# Antibody variants against a halobacterial acyl dehydratase

The target was an acyl dehydratase from Halobacteria: MNDIDSVSVGDRLTLEKEPSRPQLFRFSAMAWNPHRIHYDPEYAKDVEGHPDVLVQAHFHGASIQQLLLNWLPADGRLAELEWSNVGRAVPDEKLTANAEITAIDEEHGRIEFEVWTESDEGRCADGTAVVVPHE

The starting antibody Fv, numbered sequentially along each chain, was: VH: EVQLVQSGAEVKKPGASVKVSCKASGYTFTAGFFHWVRQAPGQGLEWIGGISTLSGLTVYRRKFQGRVTMTADTSTSTVYMELSSLRSEDTAVYYCARYEPYLGYWVWGQGTLVTVSS VL: DVQVTQSPSSLSASVGDRVTITCRSSQSVKLIDGKDYLSWYLHKPGKAPQLLIYEASTRASGVPDRFSGSGSGTDFTLTISSLQPEDFATYYCMQRGRNELTFGQGTKVEIK

Predicted complex (target, then binder):
């Protein structure tokens, strides 16, 4: 159970993902982002010049969201989440979502995070989040 | 590359106020929690307080409560520290600093000399 | 209120000497991820503080191998294995709190 009184600035949360091509295809369909670069390795390589299909920007956000929602108590909520792509990731490689507490607003019951995703080759997305751990 | 660039040196009289700016720039997202630290001549580093550019949350060291105000302009990634009712012992170099979690280290501004003299 | 105490307050040393500085926190610096969030800085007049060690023992990029950090929980040590001319400076440890920073009082390393 995560209690706002028991956390400190610098506490880090992680979630490891290894997106597969079928998983990315289903994600594209559900997110209404059927761009071929995200599910067709020959198109990504031959037309766009990427080494394989790309992990969608929305997958990075969804992974960070999953990380934070898994951490929050049942009455908690994710109030804000922003991220942007700064690198690329491909399927079948480890992708780690990270969130680190940067500030704790005890008066308003909010915790602020810096968030990012990374692979063995470096950072893929970064951003910020705000959660409300209790109501 | 993440950089913090501070405003230039200031000379003030006792009783006045000073406002120092700290602009964040770089390839990575630059909003976050910014700290202000000072060093008076012959003294160690002293934390003054900090501000979140995401929410405007401020935390001040008790010693400075009531004399310090920190603000942020998120559209320009600039934070400000204003210190009022200045005294000669407020003469110091003032630094802004931010922890960069992905890189695992602190980024510091170049420092702003504030001199309080009659 | 976390307090961080450095020892010694100053020392005199010669080039080539091994130098050891200690830092004690009134509360554990270890967070829930098991890491010790204690940093060491080098500071010279007129310059911004330079990070040497973070997470107690991890050397920052570009910092020479002669600098090392050790310790856990509340007691930490910075070691300079062979002092160089550019190492004469003031050294600080720093701990993060809930929203605040706490510095040790500093250790001035002077040429003998």
């Amino acid at each position: 159970m995560n209690d706002i009184d028991s956390v400190s600035v610098g506490d880090r949360l992680t979630l490891e993902k290894e997106p597969s091509r079928p998983q990315l295809f289903r994600f594209s369909a559900m997110a209404w982002n059927p761009h071929r670069i995200h599910y067709d390795p020959e198109y990504a390589k031959d037309v766009e010049g990427h080494p394989d299909v790309l992990v969608q920007a929305h997958f990075h956000g969804a992974s960070i969201q999953q990380l934070l929602l898994n951490w929050l108590p049942a009455d908690g909520r994710l109030a804000e989440l922003e991220w942007s792509n700064v690198g690329r990731a491909v399927p079948d490689e480890k992708l780690t979502a990270n969130a680190e507490i940067t500030a704790i607003d005890e008066e308003h019951g909010r915790i602020e995070f810096e968030v990012w995703t990374e692979s063995d080759e470096g950072r893929c997305a970064d951003g910020t989040a705000v959660v409300v751990p209790h109501e | 590359e993440v950089q913090l660039v501070q405003s230039g040196a200031e000379v003030k009289k006792p009783g006045a106020s000073v406002k120092v700016s700290c602009k964040a720039s770089g390839y990575t997202f630059t909003a976050g929690f910014f700290h202000w630290v000072r060093q008076a001549p012959g003294q160690g580093l002293e934390w003054i307080g900090g501000i979140s550019t995401l929410s405007g949350l401020t935390v001040y060291r008790r010693k400075f409560q009531g004399r310090v105000t920190m603000t942020a302009d998120t559209s320009t990634s600039t934070v400000y520290m204003e210190l009022s009712s200045l005294r000669s012992e407020d003469t110091a170099v003032y630094y802004c600093a931010r922890y960069e979690p992905y890189l695992g280290y602190w980024v510091w501004g170049q420092g702003t000399l504030v001199t309080v003299s009659s | 209120d976390v307090q961080v105490t450095q020892s010694p307050s100053s020392l005199s040393a010669s080039v080539g000497d091994r130098v050891t500085i200690t830092c004690r926190s009134s509360q554990s610096v270890k967070l829930i991820d098991g890491k010790d969030y204690l940093s060491w800085y080098l500071h010279k007049p007129g310059k911004a503080p330079q990070l040497l060690i973070y997470e107690a023992s991890t050397r920052a990029s570009g910092v020479p191998d002669r600098f090392s950090g050790s310790g856990s929980g509340t007691d930490f040590t910075l070691t300079i294995s062979s002092l160089q001319p550019e190492d004469f400076a003031t050294y600080y440890c720093m701990q993060r709190g809930r929203n605040e920073l706490t510095f040790g009082q500093g250790t001035k390393v002077e040429i003998k």

All structures and binding outcomes here were predicted by computer, and none was measured.

## The CDR3 loops and heavy-chain CDR1

Round 1 tested light-chain R96N in CDR3, and the variant was predicted to bind far less strongly than the starting design. The arginine had formed a salt bridge with target E100, which a short, neutral asparagine cannot reproduce. That loss was a plausible cause, although the variant could not be placed reliably on the target. The arginine stayed.

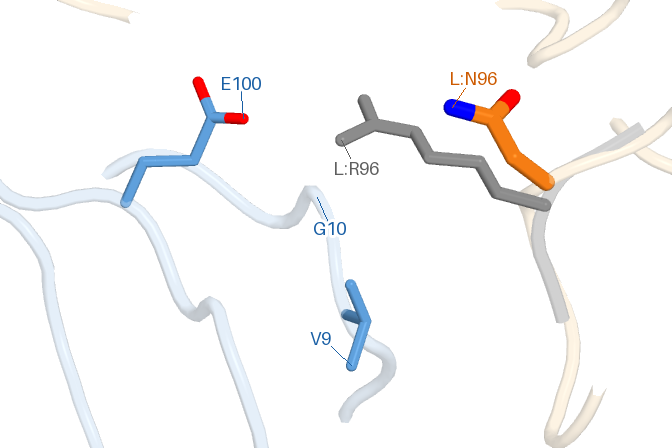
Light-chain R96N laid onto the earlier pose near target V9, G10 and E100, with the old side chain gray, the new one orange and target residues blue. Dashes in these pictures mark polar contacts in a single prediction; only those that persist from model to model count as bonds in the text.

In round 2, the variant with heavy-chain F33P and Y102A showed reduced predicted binding. F33 in CDR1 had rested against target A103, while Y102 in CDR3 had contacted target W116, E118 and R123 and hydrogen-bonded to the R123 backbone. No dependable pose emerged. Losing either aromatic ring could have cost packing, and neither mutation was kept.

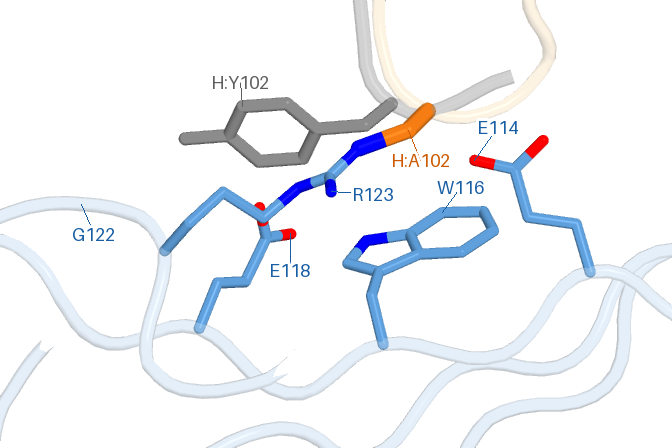
Heavy-chain Y102A beside target W116, E118 and R123.

For round 3, the model suggested that heavy-chain A31F and Y99R together raised affinity. In CDR1, A31 had only grazed target E114, whereas the larger phenylalanine lay against target D126 and T128. In CDR3, arginine replaced the tyrosine's faint contacts with a salt bridge to target E100, though it also sat near the positive target R12. The packing, the charge pair or both could have helped, and this variant became the best design so far.

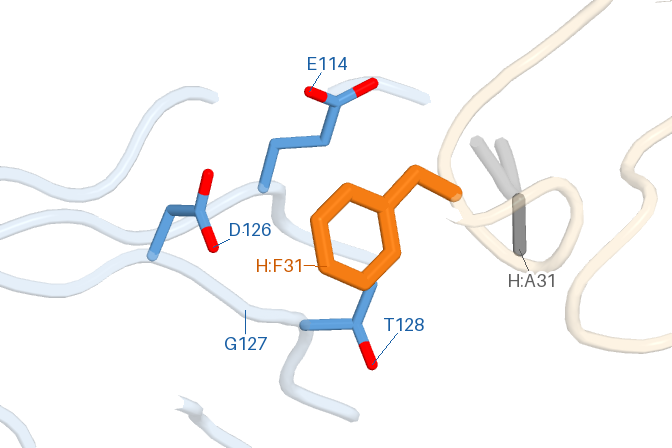
Heavy-chain A31F beside target E114, D126, G127 and T128.

Round 4 assessed heavy-chain E100I in CDR3, which was predicted to bind more strongly than the best design so far. The glutamate had paired with target R123 but lay close to the negative target E114. Isoleucine made no lasting target contact. Around it, heavy-chain Y27 gained packing and a hydrogen bond with target E114, heavy-chain R98 lost its salt bridge to that residue, and heavy-chain Y102 lost its contact with target E118 and its bond to the R123 backbone. Relief of charge repulsion, together with the Y27 contacts, probably outweighed those losses. The mutation was carried forward.

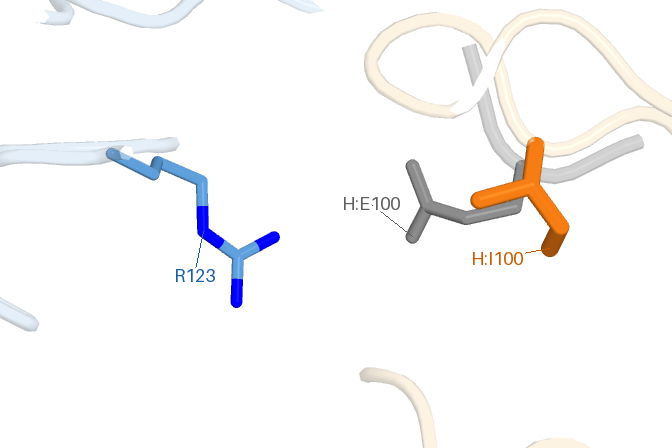
Heavy-chain E100I beside target R123.

## Light-chain CDR3 and the heavy-chain CDR2 serines

In round 5, the light-chain R98N variant showed essentially unchanged predicted binding. The arginine had hydrogen-bonded to the target backbone at V7 and V9, leaned on target I104 and formed a salt bridge with target E106. Asparagine bonded only to the V9 backbone. New contacts elsewhere may have compensated: heavy-chain R98 regained its bridge to target E114, heavy-chain L54 met target V130, and light-chain R96 met target V9. The mutation was not adopted.

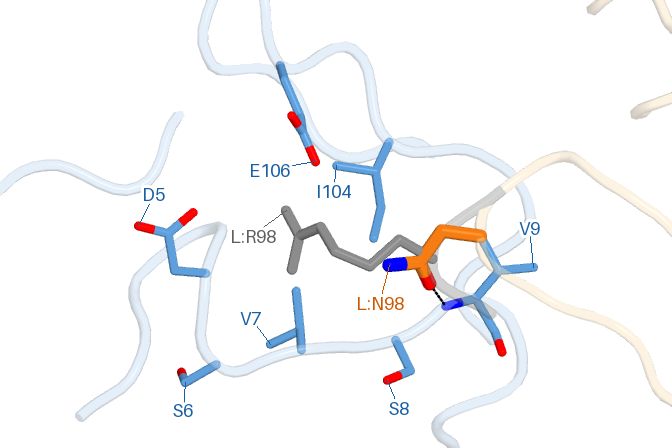
Light-chain R98N beside target V7, V9, I104 and E106.

Round 6 combined heavy-chain S52I with light-chain R98T, leaving modelled affinity far lower than before. The variant had no trustworthy pose and was dropped. S52 had hydrogen-bonded to target E112, and isoleucine adds bulk without a hydroxyl. Because light-chain position 98 had tolerated asparagine, suspicion fell on the serine's loss, but the threonine could also have contributed.

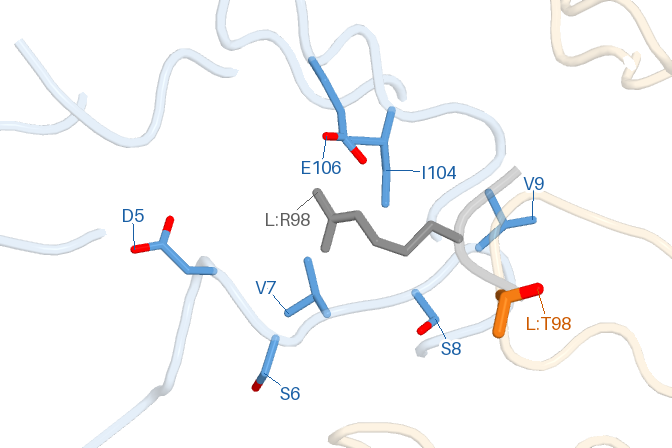
Light-chain R98T laid onto the earlier pose near target V7, V9, I104 and E106.

Round 7 tested heavy-chain S55Y with light-chain N99I, and the variant was predicted to bind far less strongly. S55 had also hydrogen-bonded to target E112, while N99 had touched target I104 and bonded to its backbone. Tyrosine may have been too large for the serine's place, but the binding arrangement was too uncertain to assign blame. Both mutations were set aside.

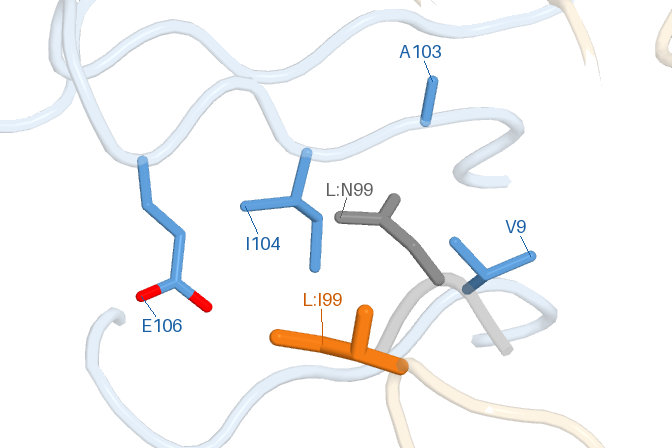
Light-chain N99I laid onto the earlier pose near target A103, I104 and E106.

In round 8, the variant with heavy-chain S52H and P101M showed greatly reduced predicted binding. P101 in CDR3 had nestled against target E100, E114 and W116, with a backbone hydrogen bond to target R12. Flexible methionine might have loosened a loop shaped by proline, and histidine might not have fitted where serine met target E112. No reliable pose was available to check either idea, and neither mutation was kept.

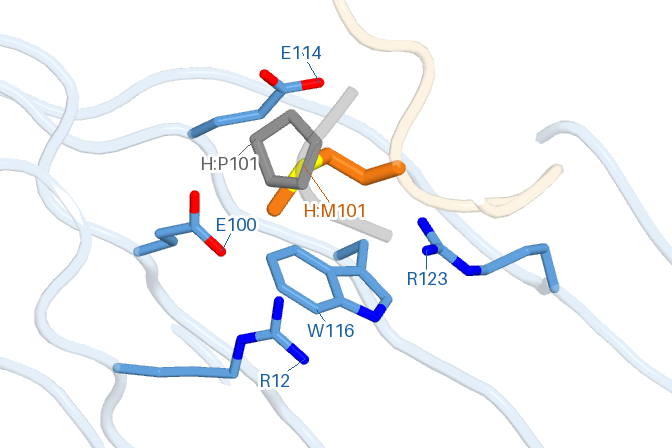
Heavy-chain P101M beside target R12, E100, E114 and W116.

## Light-chain CDR1 and position 99

For round 9, the model suggested that light-chain L31Y and N99S lowered affinity. L31 had covered target G10 and D11, whereas tyrosine lay against target S8 and D11. The small serine only brushed target V9 and I104. Either the shifted CDR1 packing or the thinner contact with I104 could have explained the decline, and the pair was discarded.

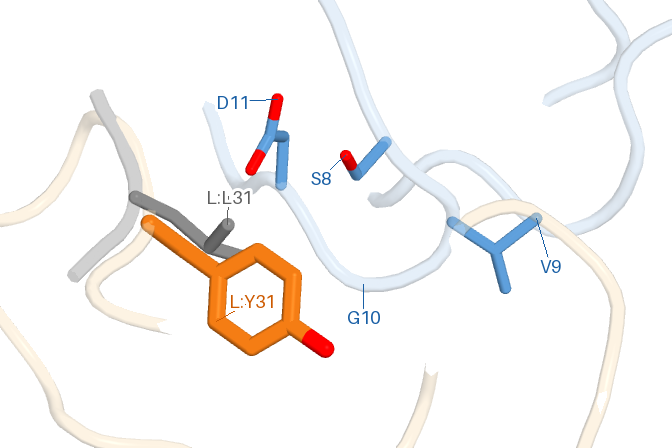
Light-chain L31Y beside target S8, G10 and D11.

Round 10 assessed light-chain Y37S with N99M, and the variant was predicted to bind more strongly than the best design so far. Y37 had by then been only lightly touching target G10 and R12, and serine made no steady contact. Methionine gave up the asparagine's hydrogen bond but settled against target A103 and I104, a nonpolar patch suited to its flexible, hydrophobic side chain. Light-chain I32 also gained a backbone hydrogen bond to target D11, and light-chain R96 gained contact with target V9. Both mutations were carried forward, with their separate contributions unknown.

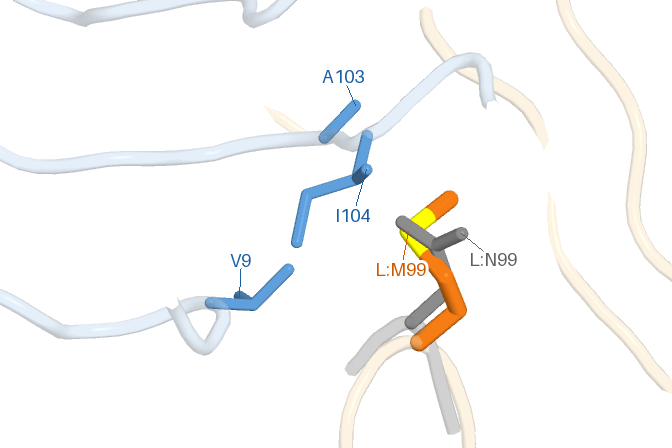
Light-chain N99M beside target V9, A103 and I104.

In round 11, the variant with light-chain L31Y and M99F showed reduced predicted binding. Tyrosine kept contact with target G10 but lost D11, and phenylalanine lay against target E106 instead of A103 and I104. Light-chain K35 was no longer close to the like-charged target R12, but any relief was apparently too small. The rigid rings may have fitted less well than the aliphatic side chains, although neither was tested alone. Leucine and methionine stayed.

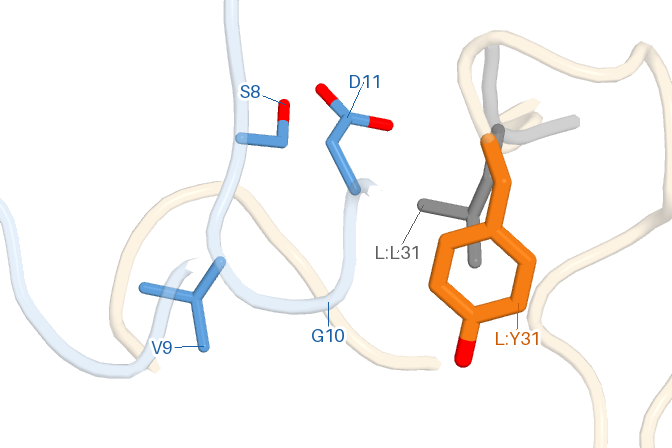
Light-chain L31Y beside target S8, V9, G10 and D11.

## The target strands around E112, E114 and T128

Round 12 paired heavy-chain S52K with P101W, leaving modelled affinity far lower. Lysine could in principle pair with target E112, but it is much longer than the serine that had bonded there. Tryptophan is likewise much larger than the proline beside target E114 and W116. Crowding was a reasonable guess, though the model found no convincing pose, and the pair was dropped.

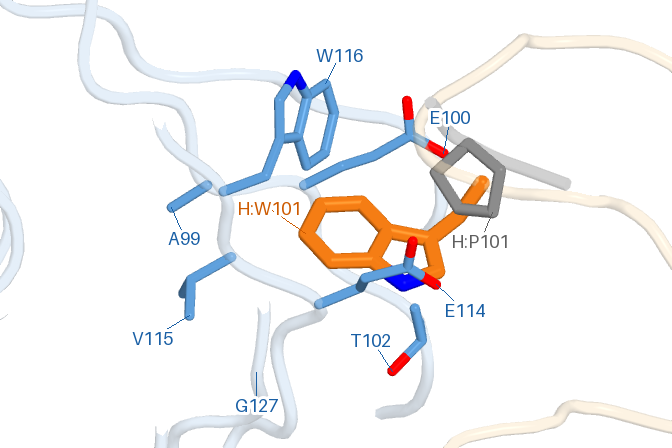
Heavy-chain P101W laid onto the earlier pose near target E100, E114 and W116.

Round 13 tested heavy-chain P101Y with light-chain K35H, and the variant was predicted to bind far less strongly. Tyrosine still touched target E100, E114 and W116, but the backbone bond to target R12 disappeared, and heavy-chain Y27 and F31 both lost contact with E114. The histidine in CDR1 removed a positive charge near R12 and just skimmed target G10. Neither was kept. Every replacement of P101 had accompanied a large drop, suggesting that its compact ring mattered, though each came with a second mutation.

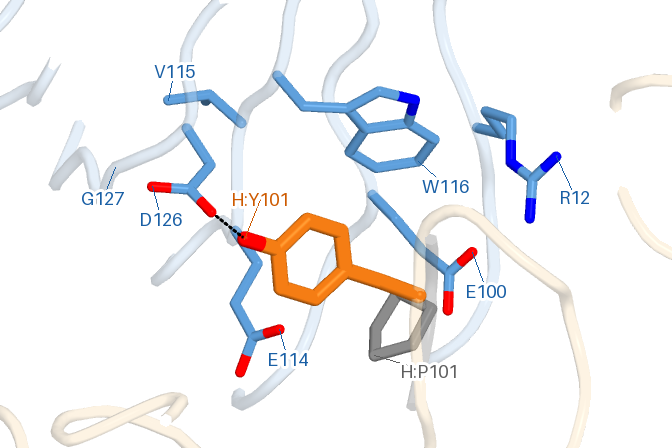
Heavy-chain P101Y beside target R12, E100, E114 and W116.

In round 14, the heavy-chain F31K variant showed about the same predicted binding as the best design so far. Phenylalanine had spread across target E114, D126, G127 and T128, whereas lysine formed a salt bridge with target E82. The charge pair seemed to offset the lost packing, and with no clear gain, F31 was retained.

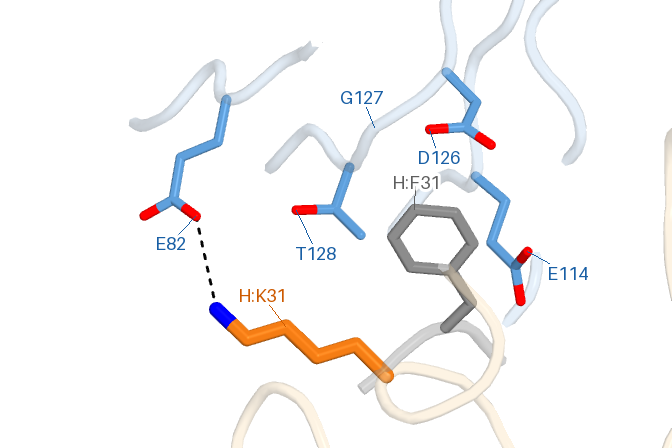
Heavy-chain F31K beside target E82, E114, D126 and T128.

For round 15, the model suggested that heavy-chain Y102D left affinity far lower than before. Like tyrosine, aspartate touched target W116 and R123, and it even added a salt bridge to R123, so the contacts alone did not explain the result. The smaller packing surface, or the cost of partly burying a charge near an acidic patch, may have been responsible. Tyrosine stayed.

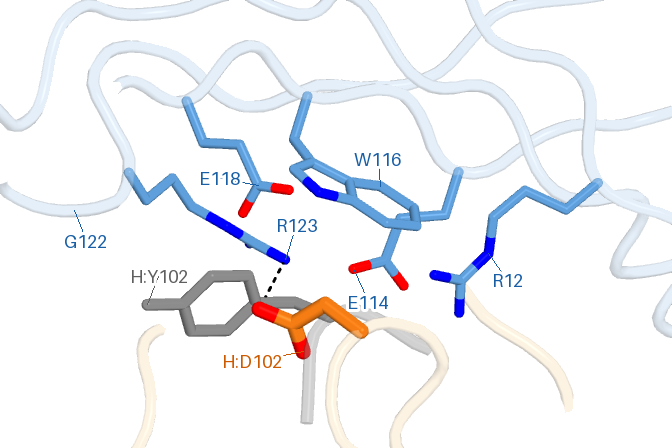
Heavy-chain Y102D beside target E114, W116, E118 and R123.

Round 16 assessed heavy-chain L54I with light-chain R98H, and the variant was predicted to bind about as strongly as the best design so far. In CDR2, isoleucine preserved the leucine's packing against target E112 and T128. Histidine lost the arginine's bonds to the target backbone at I4 and V7, but it still touched target I104 and exchanged the salt bridge with target E106 for packing and a hydrogen bond. These similar contacts may have explained the tie, and neither mutation was adopted.

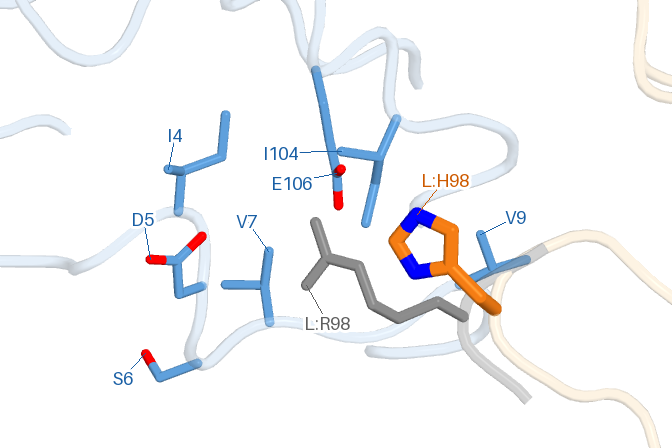
Light-chain R98H beside target I4, V7, I104 and E106.

## The interface as a whole

The round 10 variant ranked highest overall, with predicted binding far stronger than that of the start. It carried heavy-chain A31F, Y99R and E100I, together with light-chain Y37S and N99M.

Its sequence was: VH: EVQLVQSGAEVKKPGASVKVSCKASGYTFTFGFFHWVRQAPGQGLEWIGGISTLSGLTVYRRKFQGRVTMTADTSTSTVYMELSSLRSEDTAVYYCARRIPYLGYWVWGQGTLVTVSS VL: DVQVTQSPSSLSASVGDRVTITCRSSQSVKLIDGKDSLSWYLHKPGKAPQLLIYEASTRASGVPDRFSGSGSGTDFTLTISSLQPEDFATYYCMQRGRMELTFGQGTKVEIK

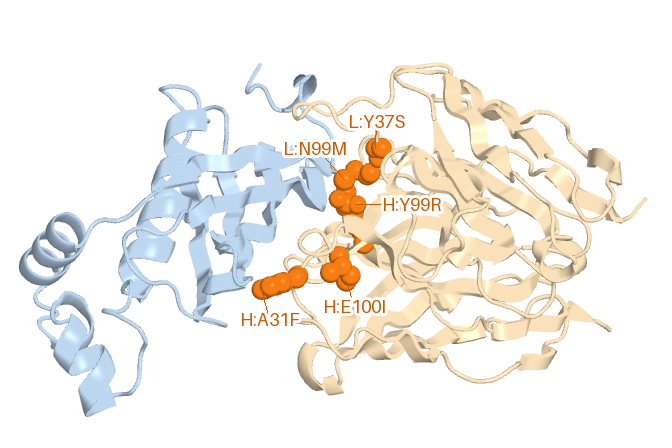
The whole final complex, with the target pale blue, the binder pale orange and side chains that differ from the start shown as orange spheres.

In the heavy chain, the predictions favored proline at 101 and tyrosine at 102 against the surface around target W116, and an uncharged isoleucine over glutamate at 100. Paired mutations gave less direct support to small hydrogen-bonding serines at 52 and 55 facing target E112, phenylalanine at 33 against target A103, and arginine at 99 opposite target E100. Heavy-chain position 31 accepted phenylalanine or lysine, and 54 appeared to accept leucine or isoleucine.

In the light chain, the predictions favored arginine at 96, although in the best design it lay against target V9 rather than bridging to target E100. They also leaned toward aliphatic side chains, with leucine at 31 over target G10 and D11 and methionine at 99 over target A103 and I104. Position 98 tolerated asparagine and apparently histidine.

The predictions argued against bulky replacements for the heavy-chain serines or proline, and against acidic residues at heavy-chain 100 and 102, even where these offered a salt bridge to target R123.